The starting design is a 118-residue nanobody modelled against UPF0235 protein TVD_06975 from Gammaproteobacteria, with all three of its binding loops (CDRs) touching the target.

Target sequence: MGRLKVKVAPGSKRNAIGGWMGDTLKLKVQAPPEKGRANAAVIELLAAELGCSKSAVQVVAGATSRSKTVVVEGWSEAELHRALSS

Starting binder: EVQLVESGGRLVRTGGSLRLSCAASGSISSILITGWFRQAPGKEREVVALISTRSGSTWHADFVKGRFTISRDNAKNTVYLQMNSLKPEDTAVYYCAAFLYDTTEQYWGQGTQVTVSS

Structure prediction before any mutation:
């Protein structure tokens, strides 16, 4: 499995990948910044972008923080960086 | 509901080795990922290593790569962390955690203290 560091910016007009800041992927989400609600948006956005099941994506740290650690089953860290880069 | 019990934490010298154990009980068939986390005084909890219950795939943080190895004994429902070449900066409370399929449900053990002396 591969690990991603993500930084979440809530309150956007739509969910989107915001690009890389070093080794941290910026994500924009519509959901208000609430306990756990941004996590569902993060999971859905990453699963859609990678073309994988939502069940393959887990938030393992920072559940109530803008700074989150996510893991993706079936992907290496290098594969995730390639897939999530333009 | 899942219960996790860590064991094996103790005082060791720099360069030493230690194996931590995490025994899982209860509704263990729902566990997707089991992992080891650590928290040193005054620091945030950080992920050390993860193992997938389904695939056996592992991930290790860069700061422990080559020194720590996560493994699982499926027959005993026990996850291990083999820690070699221990350093004083590895001193922390080590927690076992389980993450369930189709939920954000998380279960945590009480932690086991690892202290590495100079």
């Amino acid at each position: 499995m591969g690990r991603l560091k993500v930084k979440v910016a809530p309150g956007s007009k739509r969910n989107a990948i915001g690009g890389w800041m070093g080794d941290t992927l910026k994500l924009k989400v519509q959901a208000p910044p609430e306990k756990g609600r941004a996590n569902a948006a993060v999971i859905e956005l990453l699963a859609a972008e990678l073309g994988c099941s939502k069940s393959a994506v887990q938030v393992v740290a920072g559940a109530t923080s803008r700074s989150k650690t996510v893991v993706v089953e079936g992907w290496s860290e290098a594969e995730l960086h390639r897939a999530l880069s333009s | 509901e899942v219960q996790l019990v860590e064991s094996g934490g103790r005082l060791v010298r720099t360069g030493g080795s230690l194996r931590l154990s995490c025994a899982a009980s209860g509704s263990i068939s729902s566990i997707l990922i089991t992992g080891w986390f650590r928290q040193a005084p005054g620091k945030e909890r950080e992920v050390v290593a993860l193992i997938s219950t389904r695939s056996g795939s592992t991930w290790h943080a860069d700061f422990v790569k080559g020194r720590f190895t996560i493994s699982r004994d499926n027959a005993k429902n026990t996850v291990y962390l083999q820690m070699n070449s221990l350093k004083p900066e590895d001193t922390a409370v080590y927690y076992c955690a389980a993450f369930l399929y189709d939920t954000t449900e998380q279960y945590w053990g009480q932690g086991t203290q690892v202290t590495v002396s100079s």

Residues are numbered sequentially along each chain, not by an antibody scheme. In CDR1, L32 and I33 rest against target Q58, and I33 also reaches target M1. In CDR2, L50 covers target V60, S52 and S55 hydrogen-bond to target E73, and S57 bonds to the backbone of target M1. Nearby, binder W59 lies against target M1 and R3 and bonds to target E77. In CDR3, F99 meets target V60 and Y101 meets target S55. All structures and effects here come from comparing computer predictions, not from measurement.

S52H+T103L is predicted to weaken affinity for the target. Binder S52 loses the hydroxyl that bonds to target E73, while binder T103 only grazes target Q58 to begin with. The mutant cannot be placed reliably, so its new contacts are unknown, and neither mutation can be blamed alone.

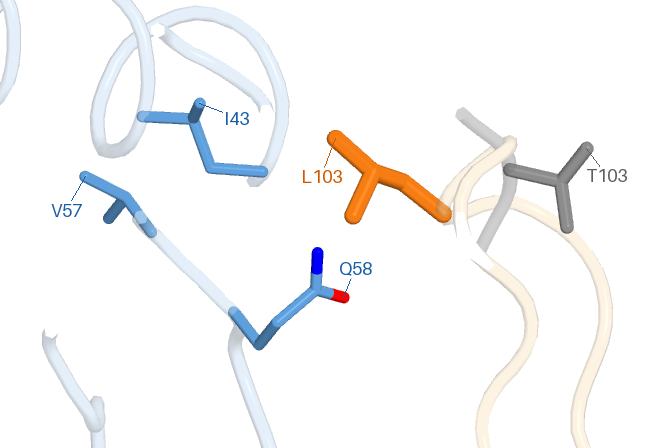
T103L near target I43, V57 and Q58, with the old side chain gray, the new one orange and target residues blue. Only one of the repeated predictions is pictured each time, with dashes for its possible hydrogen bonds; the description keeps to bonds found in a majority of the models.

Against the current lead, still the starting design, L50V+S57Y is predicted to make a far poorer binder. Valine shortens the side chain covering target V60, and tyrosine puts a large ring where serine bonds to the target M1 backbone. Either could hurt, but no trustworthy pose emerges to show how.

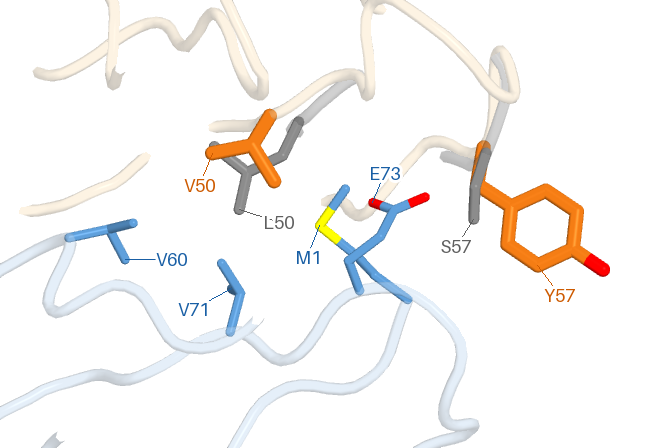
L50V+S57Y with target M1, V60, V71 and E73.

Y101K is probably indistinguishable from the lead in modelled affinity. The tyrosine ring leans on target S55, whereas the flexible lysine finds no lasting partner. The backbone of binder L100 gains a hydrogen bond to target Q58, which may offset the loss. The mutation is not kept.

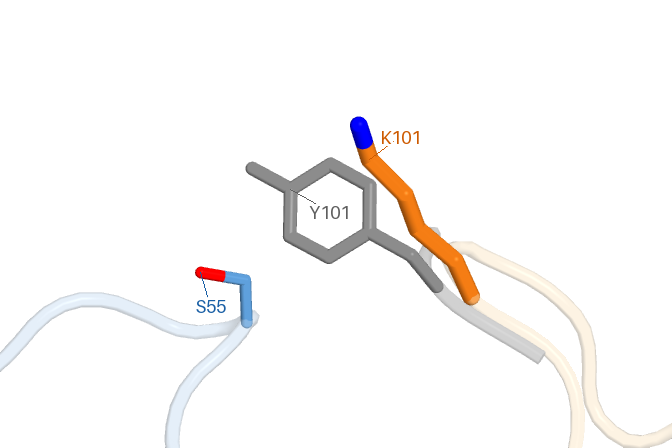
Y101K beside target S55.

L32Y+I33F+S57I leaves the binder weaker in the prediction. Two aromatic rings replace the aliphatic side chains on target Q58 and M1, and binder position 57 loses its hydrogen-bonding hydroxyl. Crowding is plausible, though the binder's placement is too uncertain to tell.

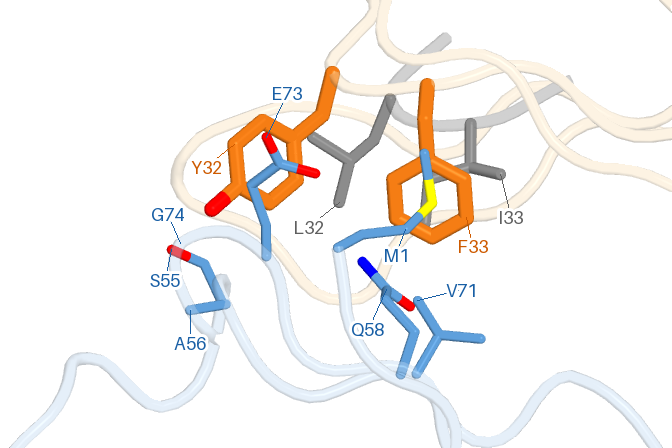
L32Y and I33F among target M1, S55, Q58 and E73.

L50A+S57Y sharply lowers predicted affinity. Alanine removes most of the nonpolar surface that leucine offers target V60, and tyrosine again replaces the serine at target M1. The complex has no dependable pose, and because S57Y accompanies both L50A and L50V, the cost of shortening the leucine remains unknown.

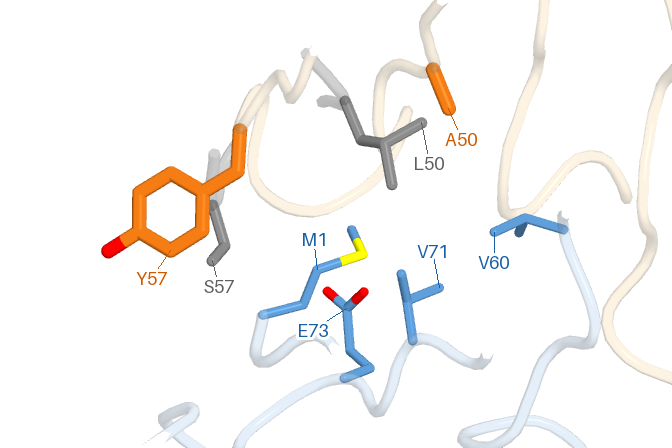
L50A+S57Y with target M1, V60, V71 and E73.

Compared with the lead, S57R is expected to bind far more poorly. This single mutation shows that binder position 57 matters by itself. No reliable pose results, but a long, charged arginine may not fit where serine sits close to the target M1 backbone, even with acidic target E73 nearby.

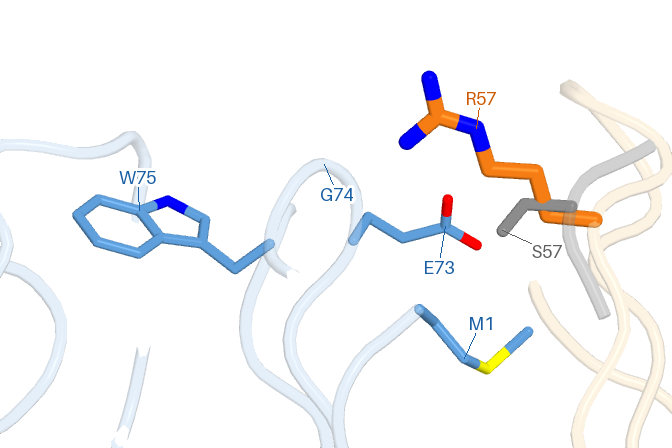
S57R near target M1, E73, G74 and W75.

L50K+S52R is modelled as much looser than the lead. Lysine brings a charge to the nonpolar contact with target V60, and arginine replaces a compact hydrogen-bond partner of target E73. Burying charge is generally costly, although without a settled pose that explanation is only an inference.

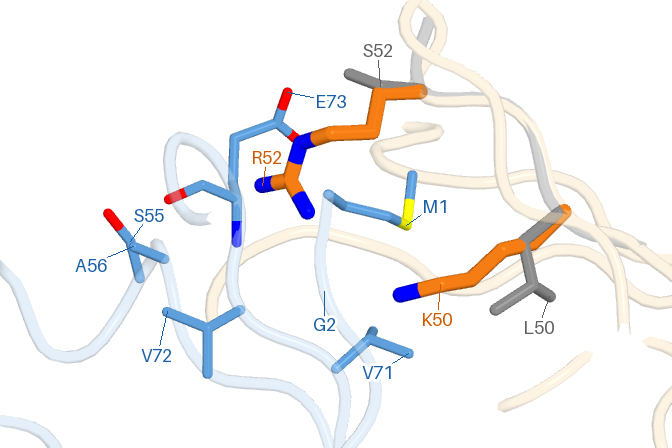
L50K+S52R laid onto the earlier design's pose, with target M1, V71 and E73.

L50V+S52Y gives a much weaker predicted binder. It trims the side chain on target V60 and greatly enlarges the one at target E73, and the pose is again unresolved. Tyrosine has a hydroxyl, as serine does, but holds it much farther from the backbone.

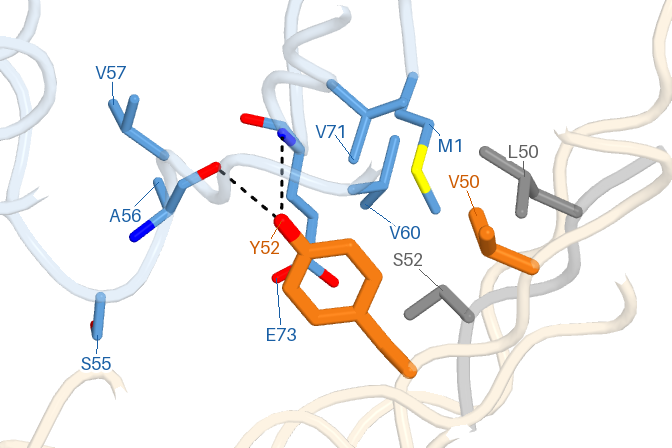
L50V+S52Y with target M1, V60, V71 and E73.

S52V greatly reduces computed affinity. Valine is only modestly larger than serine, but it is branched and cannot donate a side-chain hydrogen bond to target E73. Its contacts cannot be established, yet together with the histidine, arginine and tyrosine designs, it suggests that binder position 52 needs to be both small and polar.

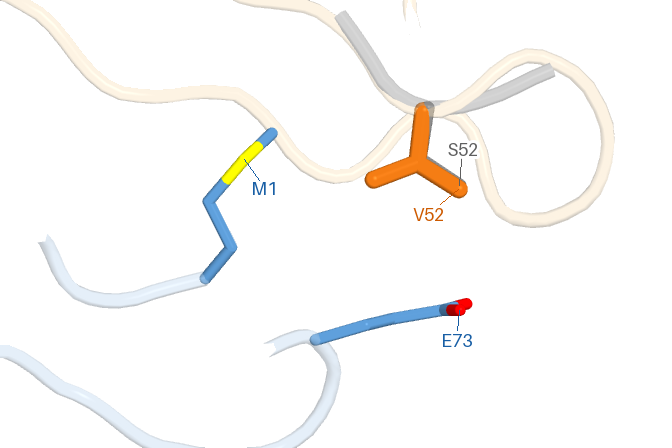
S52V beside target M1 and E73.

Against the lead, I33L+F99R is predicted to make a better binder. The pose shifts, and binder L33 keeps target M1 while trading target Q58 for E73. Where phenylalanine lay on target V60, arginine hydrogen-bonds to target Q58 and the backbone of target K54 and V57, and touches target S55. Binder L32 now meets target S55 and A56, and binder V47 reaches target V60. These gains apparently outweigh the lost links from binder S57 to target M1 and from binder W59 to target R3 and E77. The pair shares the credit, and this design becomes the current lead.

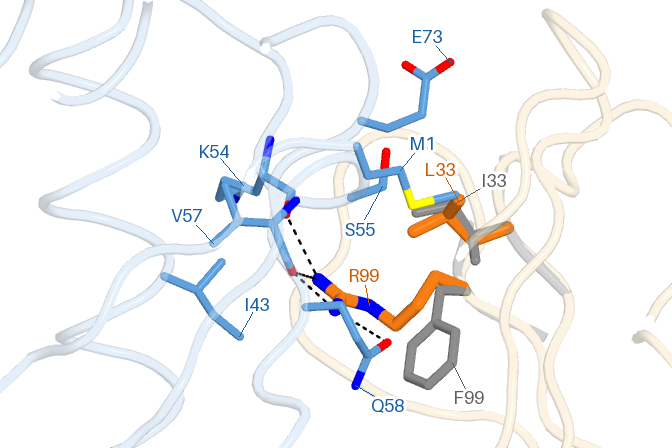
I33L+F99R with target M1, K54, V57, Q58 and E73, the old binder laid onto the new pose.

L32N probably matches this lead in predicted affinity. Leucine rests on target S55 and A56, while asparagine hydrogen-bonds to both the side chain and backbone of target S55. A salt bridge from binder R54 to target E73 disappears, perhaps cancelling the gain. The lead is unchanged.

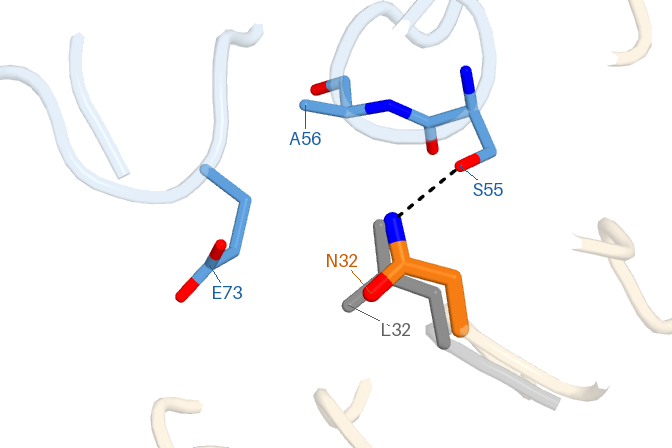
L32N with target S55, A56 and E73.

L32N+S55R+R99F leaves the binder stronger in the prediction. Binder N32 exchanges leucine's packing for hydrogen bonds to target Q58 and the target S55 backbone. Binder R55 lies against target E73, replacing serine's hydrogen bond. The restored F99 gives up arginine's bonds to cover target Q58 and V60. As the pose shifts again, binder L33 moves from target E73 to Q58, and binder L50 takes over target V60 from binder V47 and adds target V71. The better residue at position 99 may therefore depend on its neighbours. All three mutations join I33L in the new lead.

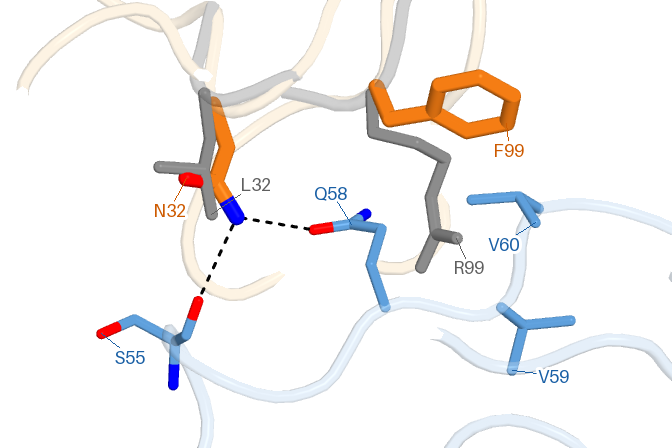
L32N and R99F with target S55, Q58 and V60, the old binder laid onto the new pose.

S57F+Q106M leaves predicted affinity about as it is. Binder S57, which now bonds to target E73, becomes a ring spread over target M1, E73 and G74, and binder T58 gains a backbone bond to target M1. Binder position 106 only brushes target A63 either way. Bulk at position 57 is thus tolerable in this setting, possibly because packing replaces the lost bond. Neither mutation is kept.

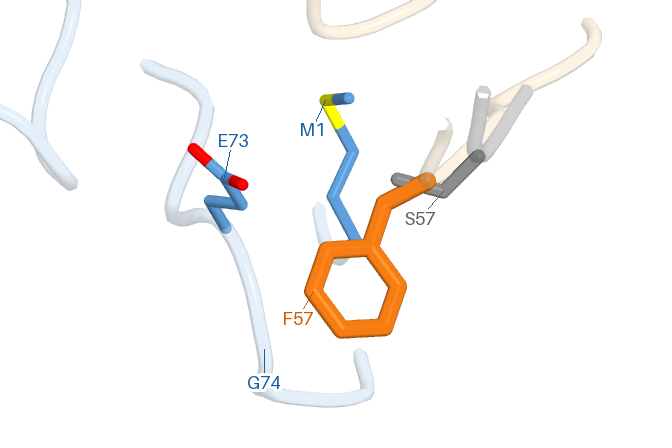
S57F with target M1, E73 and G74.

N32Q+S57I+F99N is modelled as looser than the lead. Binder Q32 keeps the bond to the target S55 backbone but merely touches target Q58, and binder I57 trades the target E73 bond for contact with target M1. Binder N99 bonds to the target V59 backbone in place of the ring's packing. Binder L50 also leaves target V60, and binder R55 leaves target E73. Uncovering V60 may cost more than new bonds repay, including one from binder Q106 to that valine's backbone.

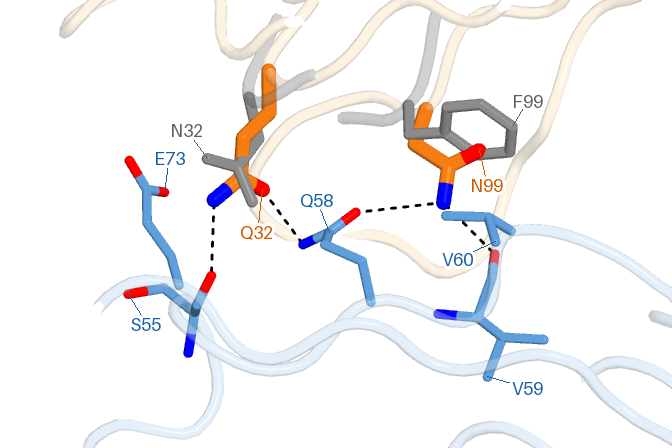
N32Q and F99N with target S55, Q58, V59 and V60.

L50M+R55H+S57I yields a far weaker predicted binder. It alters the leucine that spans target M1, V60 and V71, along with two partners of target E73. No credible pose remains, so the contacts cannot say which change matters most.

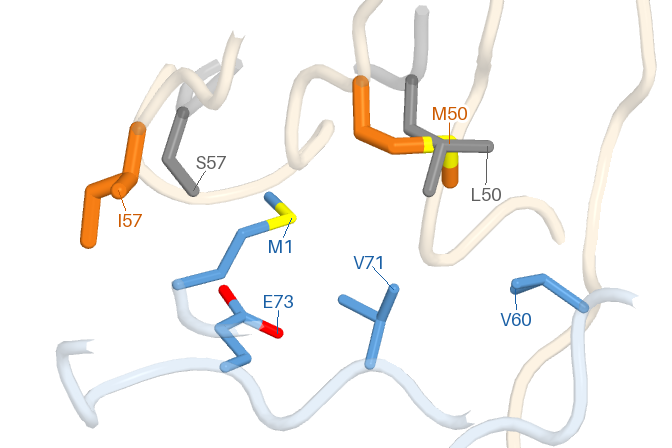
L50M and S57I with target M1, V60, V71 and E73.

F99P+L100I+T104S greatly weakens computed affinity. Binder P99 retains target V60 but loses target Q58, and binder I100 no longer makes the backbone bond to that glutamine. Binder S104 only skims target N39 and its surroundings, where threonine made firm contact. Proline and the β-branched isoleucine both restrict the backbone, so together they may distort CDR3.

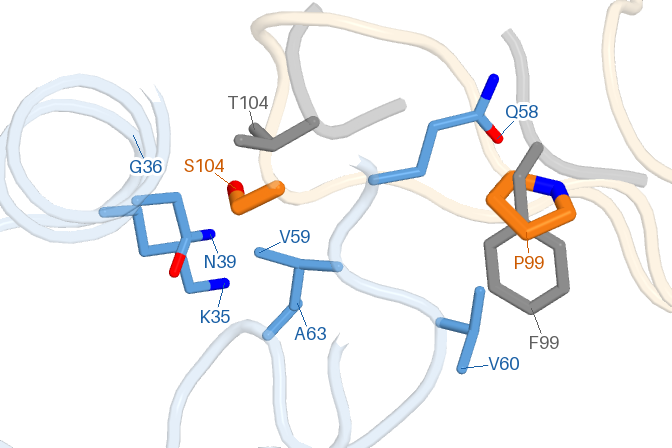
F99P and T104S with target N39, Q58 and V60, the old binder laid onto the new pose.

Relative to the lead, N32R is expected to make a poorer binder. Arginine lies along target S55 and A56 and bonds to their backbones, but drops asparagine's bond to target Q58. Binder T104 also loses target N39, suggesting that the longer side chain unsettles the fit beyond CDR1.

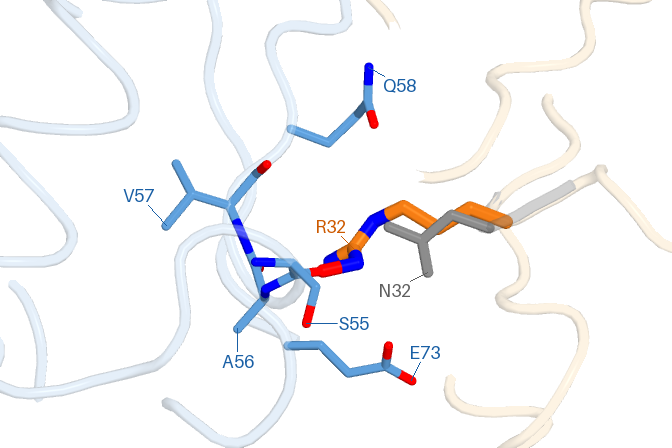
N32R with target S55, A56 and Q58.

T103P is modelled as tighter than the lead. Threonine hardly reaches target Q58, whereas proline's nonpolar ring settles on I43 in a target helix. The backbone of binder F99 gains a bond to target Q58, and binder S57 adds packing against target E73, although binder N32 loses its bond to target Q58 and binder T104 leaves target N39. Proline may both supply a hydrophobic contact and steady the loop. The mutation is carried forward.

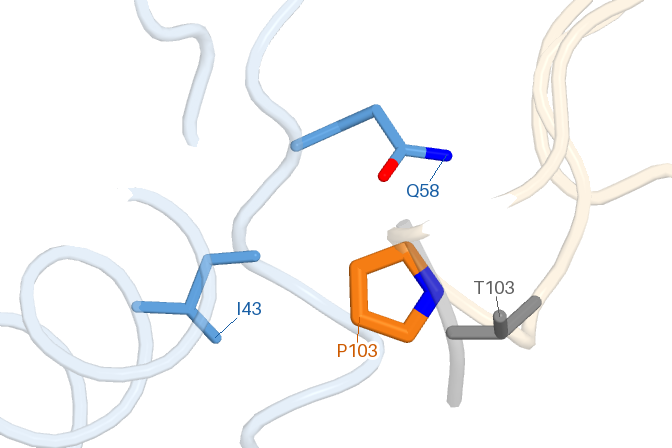
T103P with target I43 and Q58.

W59Y leaves an about equally good binder in the prediction. Tyrosine covers target M1 and R3 as tryptophan does, and binder T58 gains a backbone bond to target M1. Either aromatic ring seems sufficient, and the lead keeps W59.

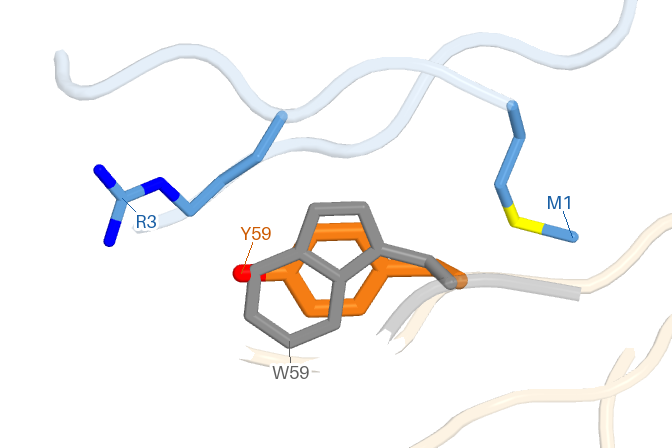
W59Y with target M1 and R3.

The best design overall is L32N+I33L+S55R+T103P. It is predicted to bind far better than the starting design, with moderate confidence in the modelled interface.

Final binder: EVQLVESGGRLVRTGGSLRLSCAASGSISSINLTGWFRQAPGKEREVVALISTRRGSTWHADFVKGRFTISRDNAKNTVYLQMNSLKPEDTAVYYCAAFLYDPTEQYWGQGTQVTVSS

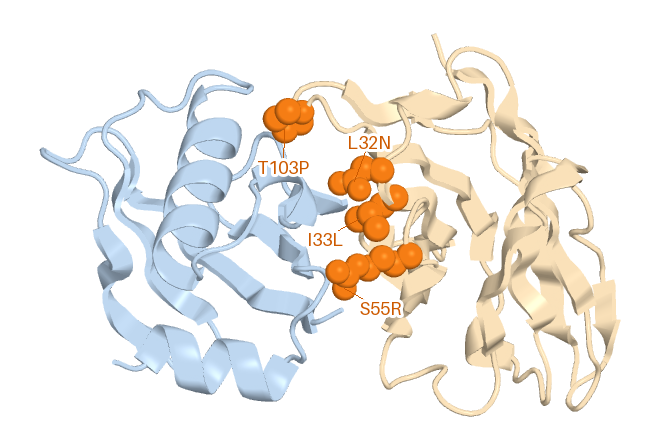
The final complex, with the target pale blue, the binder pale orange and side chains that differ from the start as orange spheres.

The predictions favor a binder that covers target M1, V60 and V71 with nonpolar side chains, supplied here by L33, framework F37, L50 and F99. They also favor an aromatic ring at binder position 59 over target M1 and R3, and proline at 103 against target I43. Polar contacts flank this patch: binder S52 and S57 bond to target E73 with binder R55 alongside, binder N32 bonds to the target S55 backbone, and the backbones of binder F99 and L100 hold target Q58. Binder Y101 appears less essential.

The clearest things to avoid are replacing the small, polar S52 and placing arginine at binder position 32 or 57, at least in the settings tried. Replacing L50 or combining F99P with L100I is also disfavored, though those changes come only with other mutations. Across these predictions, extra hydrogen bonds alone are no assurance of improvement, so each is best weighed against the packing it displaces.